Substitutions in a nanobody designed against a DUF86 domain-containing protein

The target was a bacterial DUF86 domain-containing protein. The site comprised a helical face and a neighbouring loop with its flanking helix ends. All structures and binding effects were predicted by computation, and none was measured.

Target sequence: MLRDSATLLDMLKAARLAVEFREGMDKGAFLNDPKTQSAILHQLLVLGEAAKRLSQEFREQHQKILWKKITGMRDKLIHEYDNVDLDEVWKTARSDIPRLIKQLEPLAPSKEENEP

Starting nanobody: ELQLVESGGGLVQAGGSLTVSCAASGRTSGRLYMGWSRQAPGKERELVAGIFGDGSTYYADTVKGRFTISRDNAKNTLYLQMNSLKPEDTAMYYCAALVFEGKSRLPHYWGQGTQVTVSG

Computed backbone of the complex, before any changes:
């Protein structure tokens, strides 16, 4: 349970960075910005890895969150032997990640509650 | 167009150290990510460590504190220093890269792999 709380904070940190890196861009700018592409891909990898560390009990209790989609993006980044689909990366960062942040925030401990 | 060639694999005793290398040739610009994955017999390929274009690094939890990824841009070579090796680190180690090519799809490039075997 403490491990899940720390993992949720890791997920939120990565998710928030992905949104921040995309902020102020349209899709055309993103597709022509390899620095931003790299930064977002990194955070999506971190996010998917953290999601795999969550307990099965926790994931079963929160099935409104699309856990397989989150972990699947990490798997595509690692196991796709031809190409990474930047159209899907953009859609994820623009739509899915902001939704995920809203779903995760009420489940994570607040910063004040976790500080000694 | 980008070729990746791993080397430095071998047999090592548990607790030992080994460095594997990945020499990149051909296209050398636009690399958004380079990293190491591994595949043990009967298992899926898993990410081990990576370096992104901004120099930030990633490590799988199973290797944190034991493995160090680095690159030498002058030699176009990626390194993985593996310390405190365990039998479960036994796998074929693959070098991989994602390269920006100005398209909506990023091609992955993979090496042929180098075998690391940890005995004991």
């Amino acid at each position: 349970m403490l491990r899940d709380s720390a993992t949720l904070l890791d997920m939120l940190k990565a998710a928030r960075l992905a949104v921040e890196f995309r902020e102020g861009m349209d899709k055309g700018a993103f597709l022509n910005d390899p620095k931003t592409q790299s930064a977002i891909l990194h955070q999506l990898l971190v996010l998917g890895e953290a999601a795999k560390r969550l307990s099965q009990e926790f994931r079963e209790q929160h099935q409104k969150i699309l856990w397989k989609k989150i972990t699947g993006m990490r798997d595509k980044l690692i196991h796709e032997y031809d190409n990474v689909d930047l159209d899907e990366v953009w859609k994820t960062a623009r739509s899915d990640i902001p939704r995920l942040i809203k779903q995760l925030e009420p489940l994570a401990p607040s910063k004040e509650e976790n500080e000694p | 167009e980008l070729q990746l060639v791993e080397s430095g694999g071998g047999l090592v005793q548990a607790g030992g150290s080994l460095t594997v290398s990945c020499a990149a040739s051909g296209r050398t610009s636009g690399r958004l990510y380079m990293g190491w994955s591994r595949q043990a017999p009967g298992k899926e390929r898993e990410l081990v460590a990576g370096i992104f274009g901004d120099g930030s690094t990633y490590y799988a939890d199973t290797v944190k504190g034991r493995f160090t990824i680095s690159r030498d841009n002058a030699k176009n070579t990626l390194y993985l220093q593996m310390n405190s090796l365990k039998p479960e680190d036994t796998a074929m180690y693959y070098c991989a890269a994602l390269v920006f090519e100005g398209k909506s799809r990023l091609p992955h490039y993979w090496g042929q792999g180098t075998q690391v075997t940890v005995s004991g």

Numbering is sequential along each chain, and residues belong to the binder unless marked as the target's. Initially, binding loops CDR1 and CDR2 met the helical face, CDR3 ran along the target loop, and the framework added further contacts. Each trial modified the incumbent, the best design up to that point.

Trial 1. F52T replaced Phe52 in CDR2, which lay against target His42 and Leu45, and P107R replaced Pro107 in CDR3, which grazed target Asp82 and Asn83. The variant was predicted to be a much weaker binder than the starting design, which remained the incumbent. No reliable complex emerged. Loss of the aromatic packing was a plausible cause, although the arginine may have contributed.

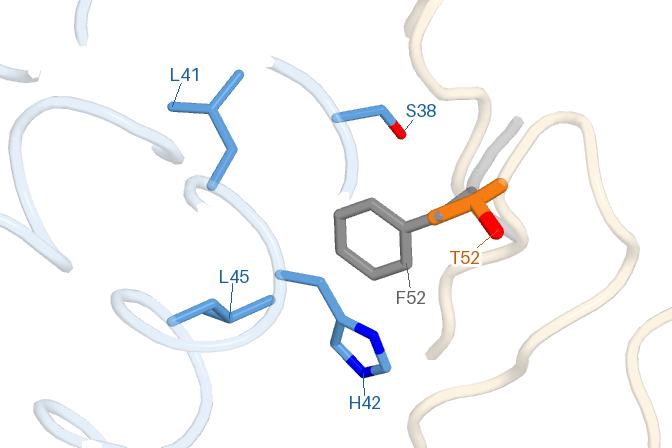
F52T overlaid on the earlier pose near target His42 and Leu45, with the old side chain gray, the new one orange and target residues blue. The close-ups each come from a single predicted structure, whose polar contacts are dashed; the text follows the consensus of the predictions, so the two can differ.

Trial 2. L32H was paired with R105N. Leu32 in CDR1 touched target Pro34 and Ser38, with a backbone hydrogen bond to the latter, and Arg105 in CDR3 touched target Asn83. Modelled binding was looser, and the pair was dropped. The new contacts were uncertain, but polar histidine may have been a poor stand-in for leucine against the helix.

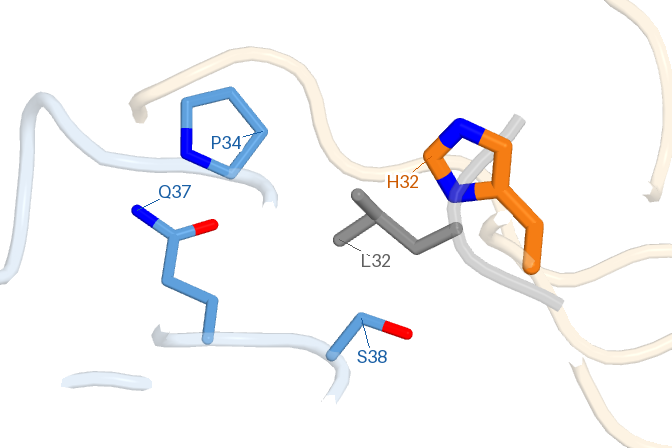
L32H beside target Pro34, Gln37 and Ser38.

Trial 3. F52L removed the ring resting on target His42 and Leu45, while L98F enlarged a CDR3 leucine that met target Val84. The computed result was a large loss, so the incumbent stood. The variant could not be placed with confidence. Both substitutions preserved hydrophobicity, suggesting that shape mattered at one or both positions.

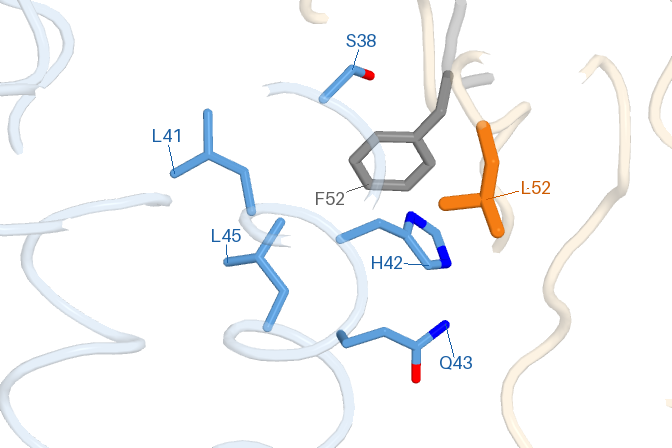
F52L beside target Leu41, His42 and Leu45.

Trial 4. T57I, P107S and H108Q were made together. Thr57 in CDR2 brushed target His42, and Pro107 brushed target Asp82 and Asn83. His108 in CDR3 lay against target Glu80 and Tyr81, hydrogen-bonded to the backbone of target Leu77 and Glu80, and paired its own backbone with target Asp82. The variant was by far the stronger predicted binder and became the incumbent. Ile57 remained peripheral, Ser107 had no steady contact, and Gln108 hydrogen-bonded to the backbone of target Lys76. Elsewhere, Leu32 shifted from target Ser38 to target Gln37, Phe52 gained target Leu41, Asp54 gained target Ser38, and Phe100 left target Pro34 and Gln37. The altered CDR3 base may have let the nanobody settle better on the helix, but no single substitution could be credited.

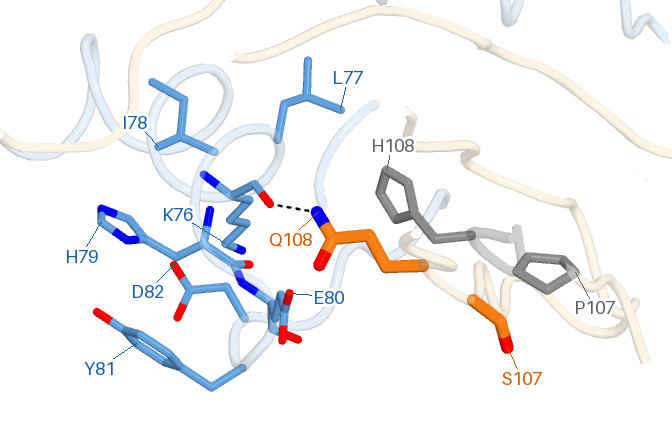
H108Q and P107S beside target residues Lys76 to Asp82.

Trial 5. L32F was combined with S104T. Leu32 now touched target Gln37 and Leu41, while Ser104 in CDR3 paired its backbone with target Leu86 and hydrogen-bonded to target Asp87. The variant was expected to bind far more loosely and was discarded. Phe32 added target Ser38, and Thr104 kept the backbone bond but exchanged target Asp87 for contact with target Leu31. Ser56, Phe100 and Trp110 each lost a packing contact, although Phe100 regained target Pro34. The added bulk may have displaced the wider interface.

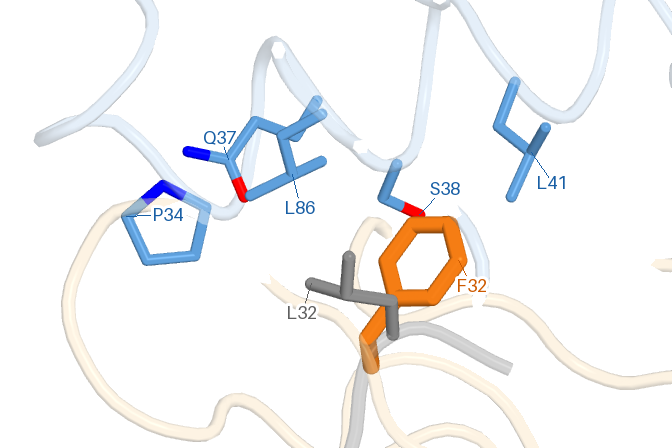
L32F beside target Gln37, Ser38 and Leu41.

Trial 6. The substitutions were F52L, G53D and S104K. Phe52 covered target Leu41, His42 and Leu45, the Gly53 backbone bonded to target Ser38, and Ser104 bonded to target Leu86 and Asp87. Predicted binding fell sharply, leaving the incumbent in place. Without a dependable pose, the missing ring, crowding at position 53 and the new charges all remained possible causes.

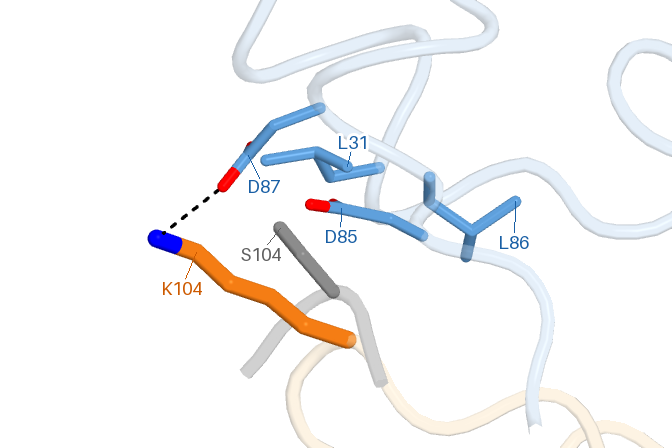
S104K beside target Leu31, Leu86 and Asp87.

Trial 7. F52Q, R105I and L106M were combined. Phe52 sat on the target helix, Arg105 had no persistent partner, and Leu106 in CDR3 nestled against target Val84 and Leu86, sharing a backbone hydrogen bond with the valine. The variant was much the weaker binder in the model and was rejected. Its placement was unresolved. Polar glutamine probably suited target Leu41 and Leu45 poorly, though its effect was not isolated.

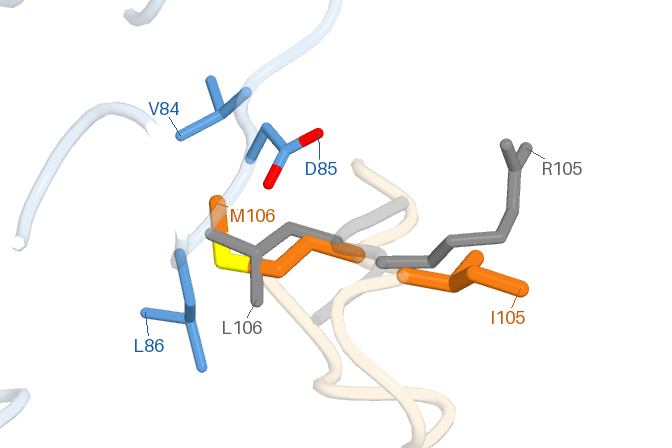
L106M and R105I overlaid on the earlier pose near target Val84, Asp85 and Leu86.

Trial 8. L32F was paired with F100Y. Leu32 contacted target Gln37 and Leu41, and Phe100 in CDR3 contacted target Leu86. Computed binding was much looser, and neither substitution was kept. Phe32 touched target Pro34 and Gln37 but no longer target Leu41, and Tyr100 found no stable partner. Packing also lapsed between Arg45 and target Ile78 and between Ser56 and target His42. The loss of contact with both target leucines offered a likely explanation.

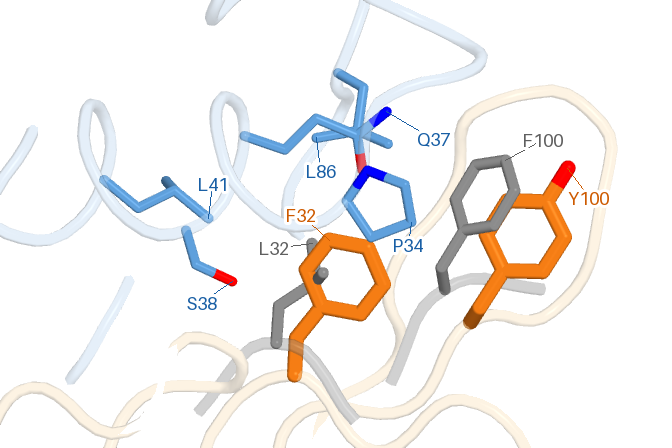
L32F and F100Y beside target Pro34, Gln37, Leu41 and Leu86.

Trial 9. L32F was made with S56I. Leu32 met target Gln37 and Leu41, and Ser56 in CDR2 touched and hydrogen-bonded to target His42. The prediction was a large loss relative to the incumbent, which was retained. No trustworthy pose was obtained. Isoleucine lacks a hydrogen-bonding hydroxyl, which may have compounded any crowding by Phe32.

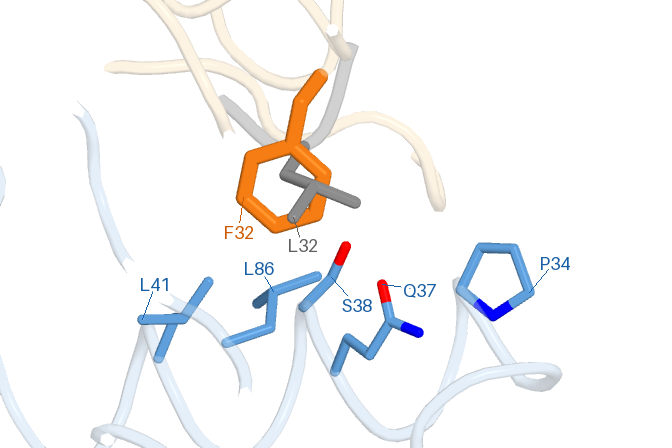
L32F near target Pro34, Gln37, Ser38 and Leu41.

Trial 10. G102T and S104T both altered CDR3. Gly102 had no lasting target contact, and Ser104 bonded to target Leu86 and Asp87. The variant was the stronger predicted binder and became the incumbent. Thr102 likewise had no steady partner, while Thr104 kept the backbone bond, gave up target Asp87 and touched target Leu31. Tyr33 and Leu47 gained target Leu77 and Leu32 regained target Ser38, while Arg45 and Asp54 lost some packing. The methyl group of Thr104 may have suited the leucine, or Thr102 may have stiffened the loop. The result also cast suspicion on L32F in trial 5.

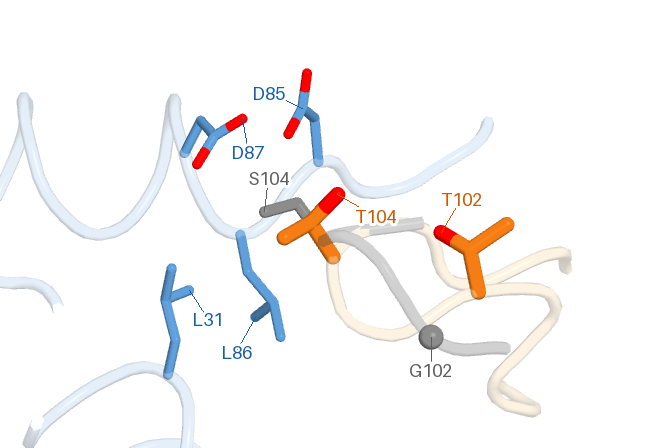
S104T and G102T with target Leu31, Leu86 and Asp87.

Trial 11. L98K was paired with S107G. Leu98 rested on target Val84, and Ser107 grazed target Asn83. The variant was modelled as binding far more loosely and was set aside. Its contacts could not be assigned. A charge beside the nonpolar valine was probably costly, and glycine may have made CDR3 too flexible.

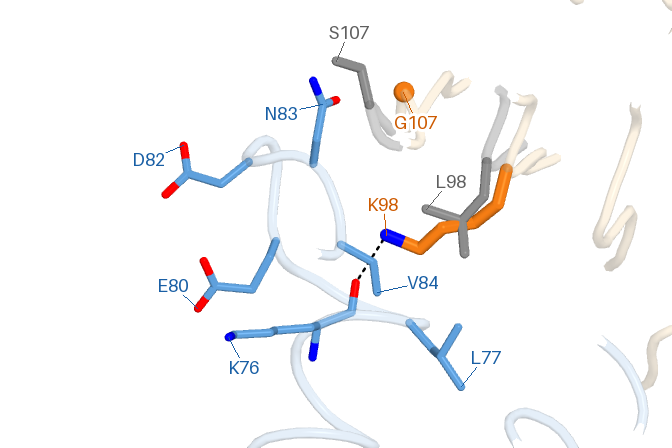
L98K and S107G beside target Leu77, Asn83 and Val84.

Trial 12. L32F accompanied G53N. Leu32 now touched target Ser38 and Leu41, and the Gly53 backbone bonded to the same serine. The outcome was a large computed loss, and the incumbent stayed. No convincing complex formed, perhaps because two larger residues competed for the space around target Ser38.

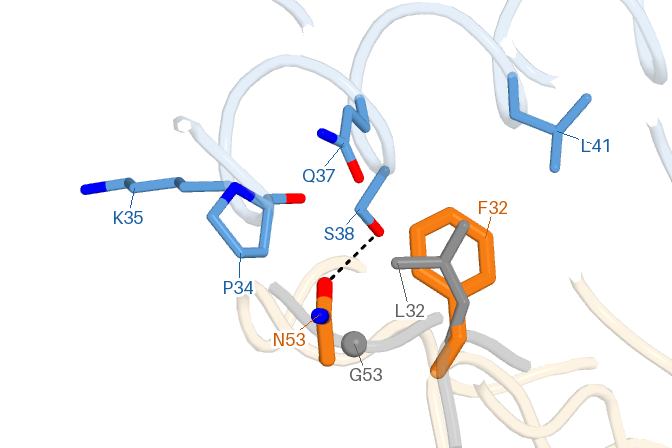
L32F and G53N beside target Lys35, Ser38 and Leu41.

Trial 13. L32F was combined with Q108N. Leu32 met target Ser38 and Leu41, while Gln108 bonded to the backbone of target Lys76 and touched target Leu77. The variant was predicted to be the weaker binder and was not adopted. Phe32 added target Gln37, and the shorter Asn108 kept its hydrogen bond but lost the leucine contact. Framework Glu44 gained a salt bridge to target Lys52, and Trp110 reached target Leu77. These mostly added contacts did not explain the decline.

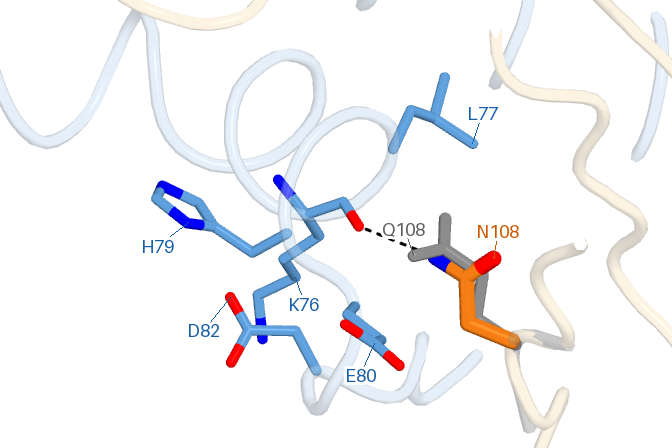
Q108N beside target Lys76 and Leu77.

Trial 14. Y33F and L106V were made together. Tyr33 in CDR1 touched target Leu77, and Leu106 lay against target Val84 and Leu86. Expected binding was much looser, so both were dropped. With the pose uncertain, the cause could only be inferred: shorter, beta-branched valine may have packed poorly, or the tyrosine hydroxyl may have supported the binder's loops.

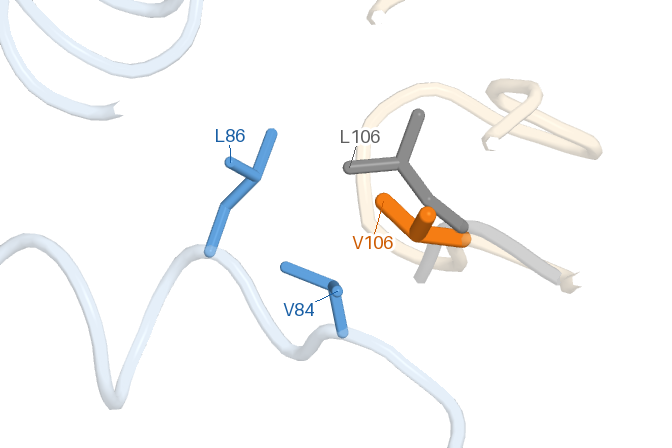
L106V overlaid on the earlier pose near target Val84 and Leu86.

Trial 15. D54N was paired with F100Y. Asp54 in CDR2 touched target Lys35 and Ser38, with a backbone hydrogen bond to the serine, and Phe100 touched target Leu86. The result was a predicted gain, and the variant became the incumbent. Asn54 retained only packing against target Ser38, while Tyr100 hydrogen-bonded to target Gln37. Gly53 lost its bond to target Ser38, and Lys103 left target Leu31. The tyrosine's bond, absent alongside Phe32 in trial 8, may have outweighed these losses, although removing the charge at position 54 could also have helped.

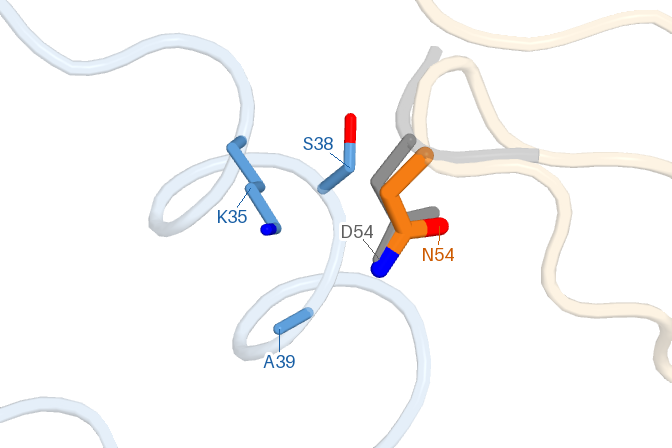
D54N beside target Lys35, Ser38 and Ala39.

Trial 16. N54D was combined with Q108R. Asn54 touched target Ser38, and Gln108 bonded to the backbone of target Lys76. The variant was computed to be a far weaker binder and was rejected. Asp54 recovered target Lys35, while Arg108 bonded to the backbone of target Lys76 and Leu77 and touched target Ile78 and His79. The contacts alone did not account for this. Partly burying a long, charged side chain may have been costly, and the reversion may have undone some of the previous gain.

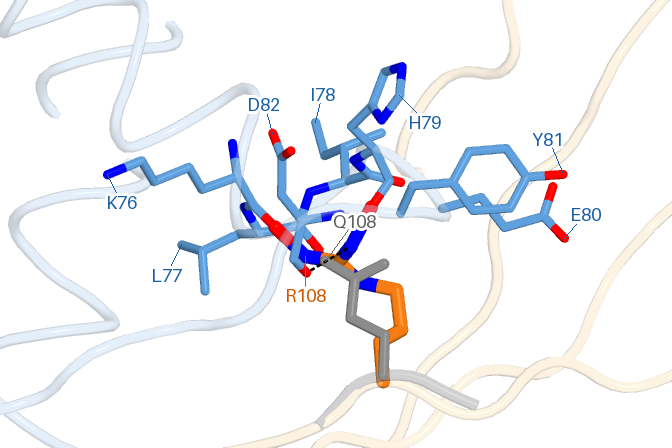
Q108R beside target Lys76, Leu77, Ile78 and His79.

Trial 17. F52Y and S107Y introduced two tyrosines. Phe52 covered target Leu41, His42 and Leu45, and Ser107 skimmed target Asn83. Modelled binding was far looser, and the incumbent was kept. Tyr52 had the same partners and Tyr107 leaned on target Asn83, but Ser56 lost its hydrogen bond to target His42. The hydroxyl at position 52 may have disturbed that patch, or bulk at position 107 may have strained CDR3.

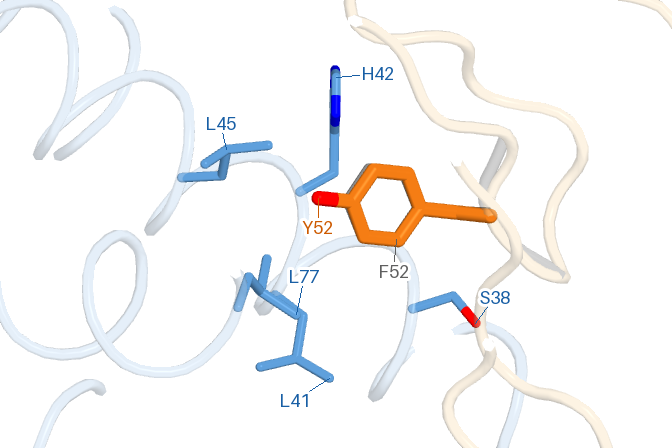
F52Y beside target Leu41, His42 and Leu45.

Trial 18. Y100N, R105Y and L106N all altered CDR3. Tyr100 bonded to target Gln37, Arg105 touched target Asn83, and Leu106 engaged target Val84 and Leu86. The prediction was a large loss, and the variant was discarded. It had no well-defined pose. Asparagine was plausibly too short at position 100 or too polar at position 106.

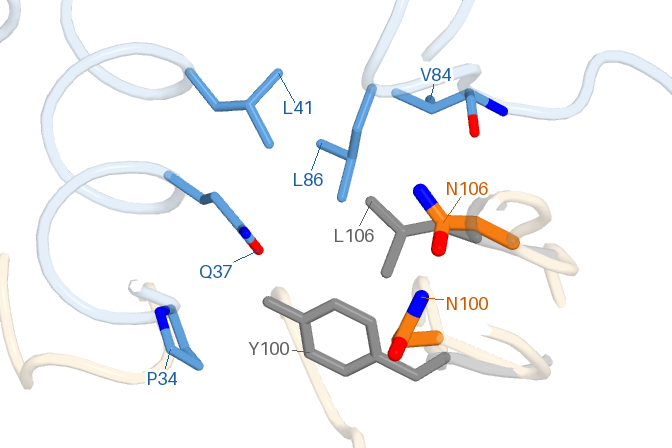
L106N and Y100N overlaid on the earlier pose near target Gln37, Val84 and Leu86.

The best design was the variant from trial 15, carrying D54N, T57I, F100Y, G102T, S104T, P107S and H108Q. It was predicted to bind far better than the starting nanobody, and its interface was modelled with confidence.

Final sequence: ELQLVESGGGLVQAGGSLTVSCAASGRTSGRLYMGWSRQAPGKERELVAGIFGNGSIYYADTVKGRFTISRDNAKNTLYLQMNSLKPEDTAMYYCAALVYETKTRLSQYWGQGTQVTVSG

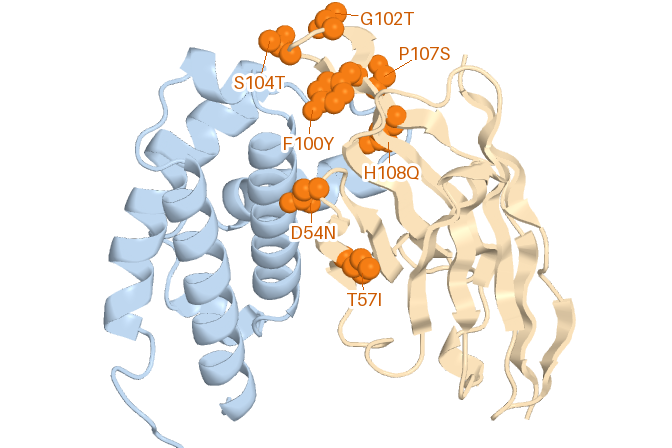
The final complex, with the target pale blue, the binder pale orange and side chains that differ from the start as orange spheres.

The predictions favored closely fitting hydrophobic side chains on both parts of the site. On the helical face, these were Phe52 over target Leu41, His42 and Leu45, and Leu32 against target Leu41. Around the loop, they were Leu98 against target Leu77 and Val84, and Leu106 against target Val84 and Leu86, with the backbones of Thr104 and Leu106 paired to the target's. Framework Leu47 bridged target Leu45, Leu77 and Ile78.

Around this core, the favored designs used neutral hydrogen-bonding side chains: Ser56 to target His42, Tyr58 to target Glu49, Tyr100 to target Gln37, and Gln108 to the backbone of target Lys76. Framework Glu44, Arg45 and Asp61 formed salt bridges with target Arg74, Glu80 and Arg53, respectively, but were never varied.

The predictions disfavored every variant that replaced Phe52, Leu98 or Leu106, put a ring at position 32, added a side chain to Gly53, or exchanged Gln108 for asparagine or arginine. Because substitutions always came in groups, these preferences were inferences, best supported at positions 32 and 52. Extra contacts from larger residues did not by themselves improve predicted binding; the gains came from preserving the core and making modest changes around it.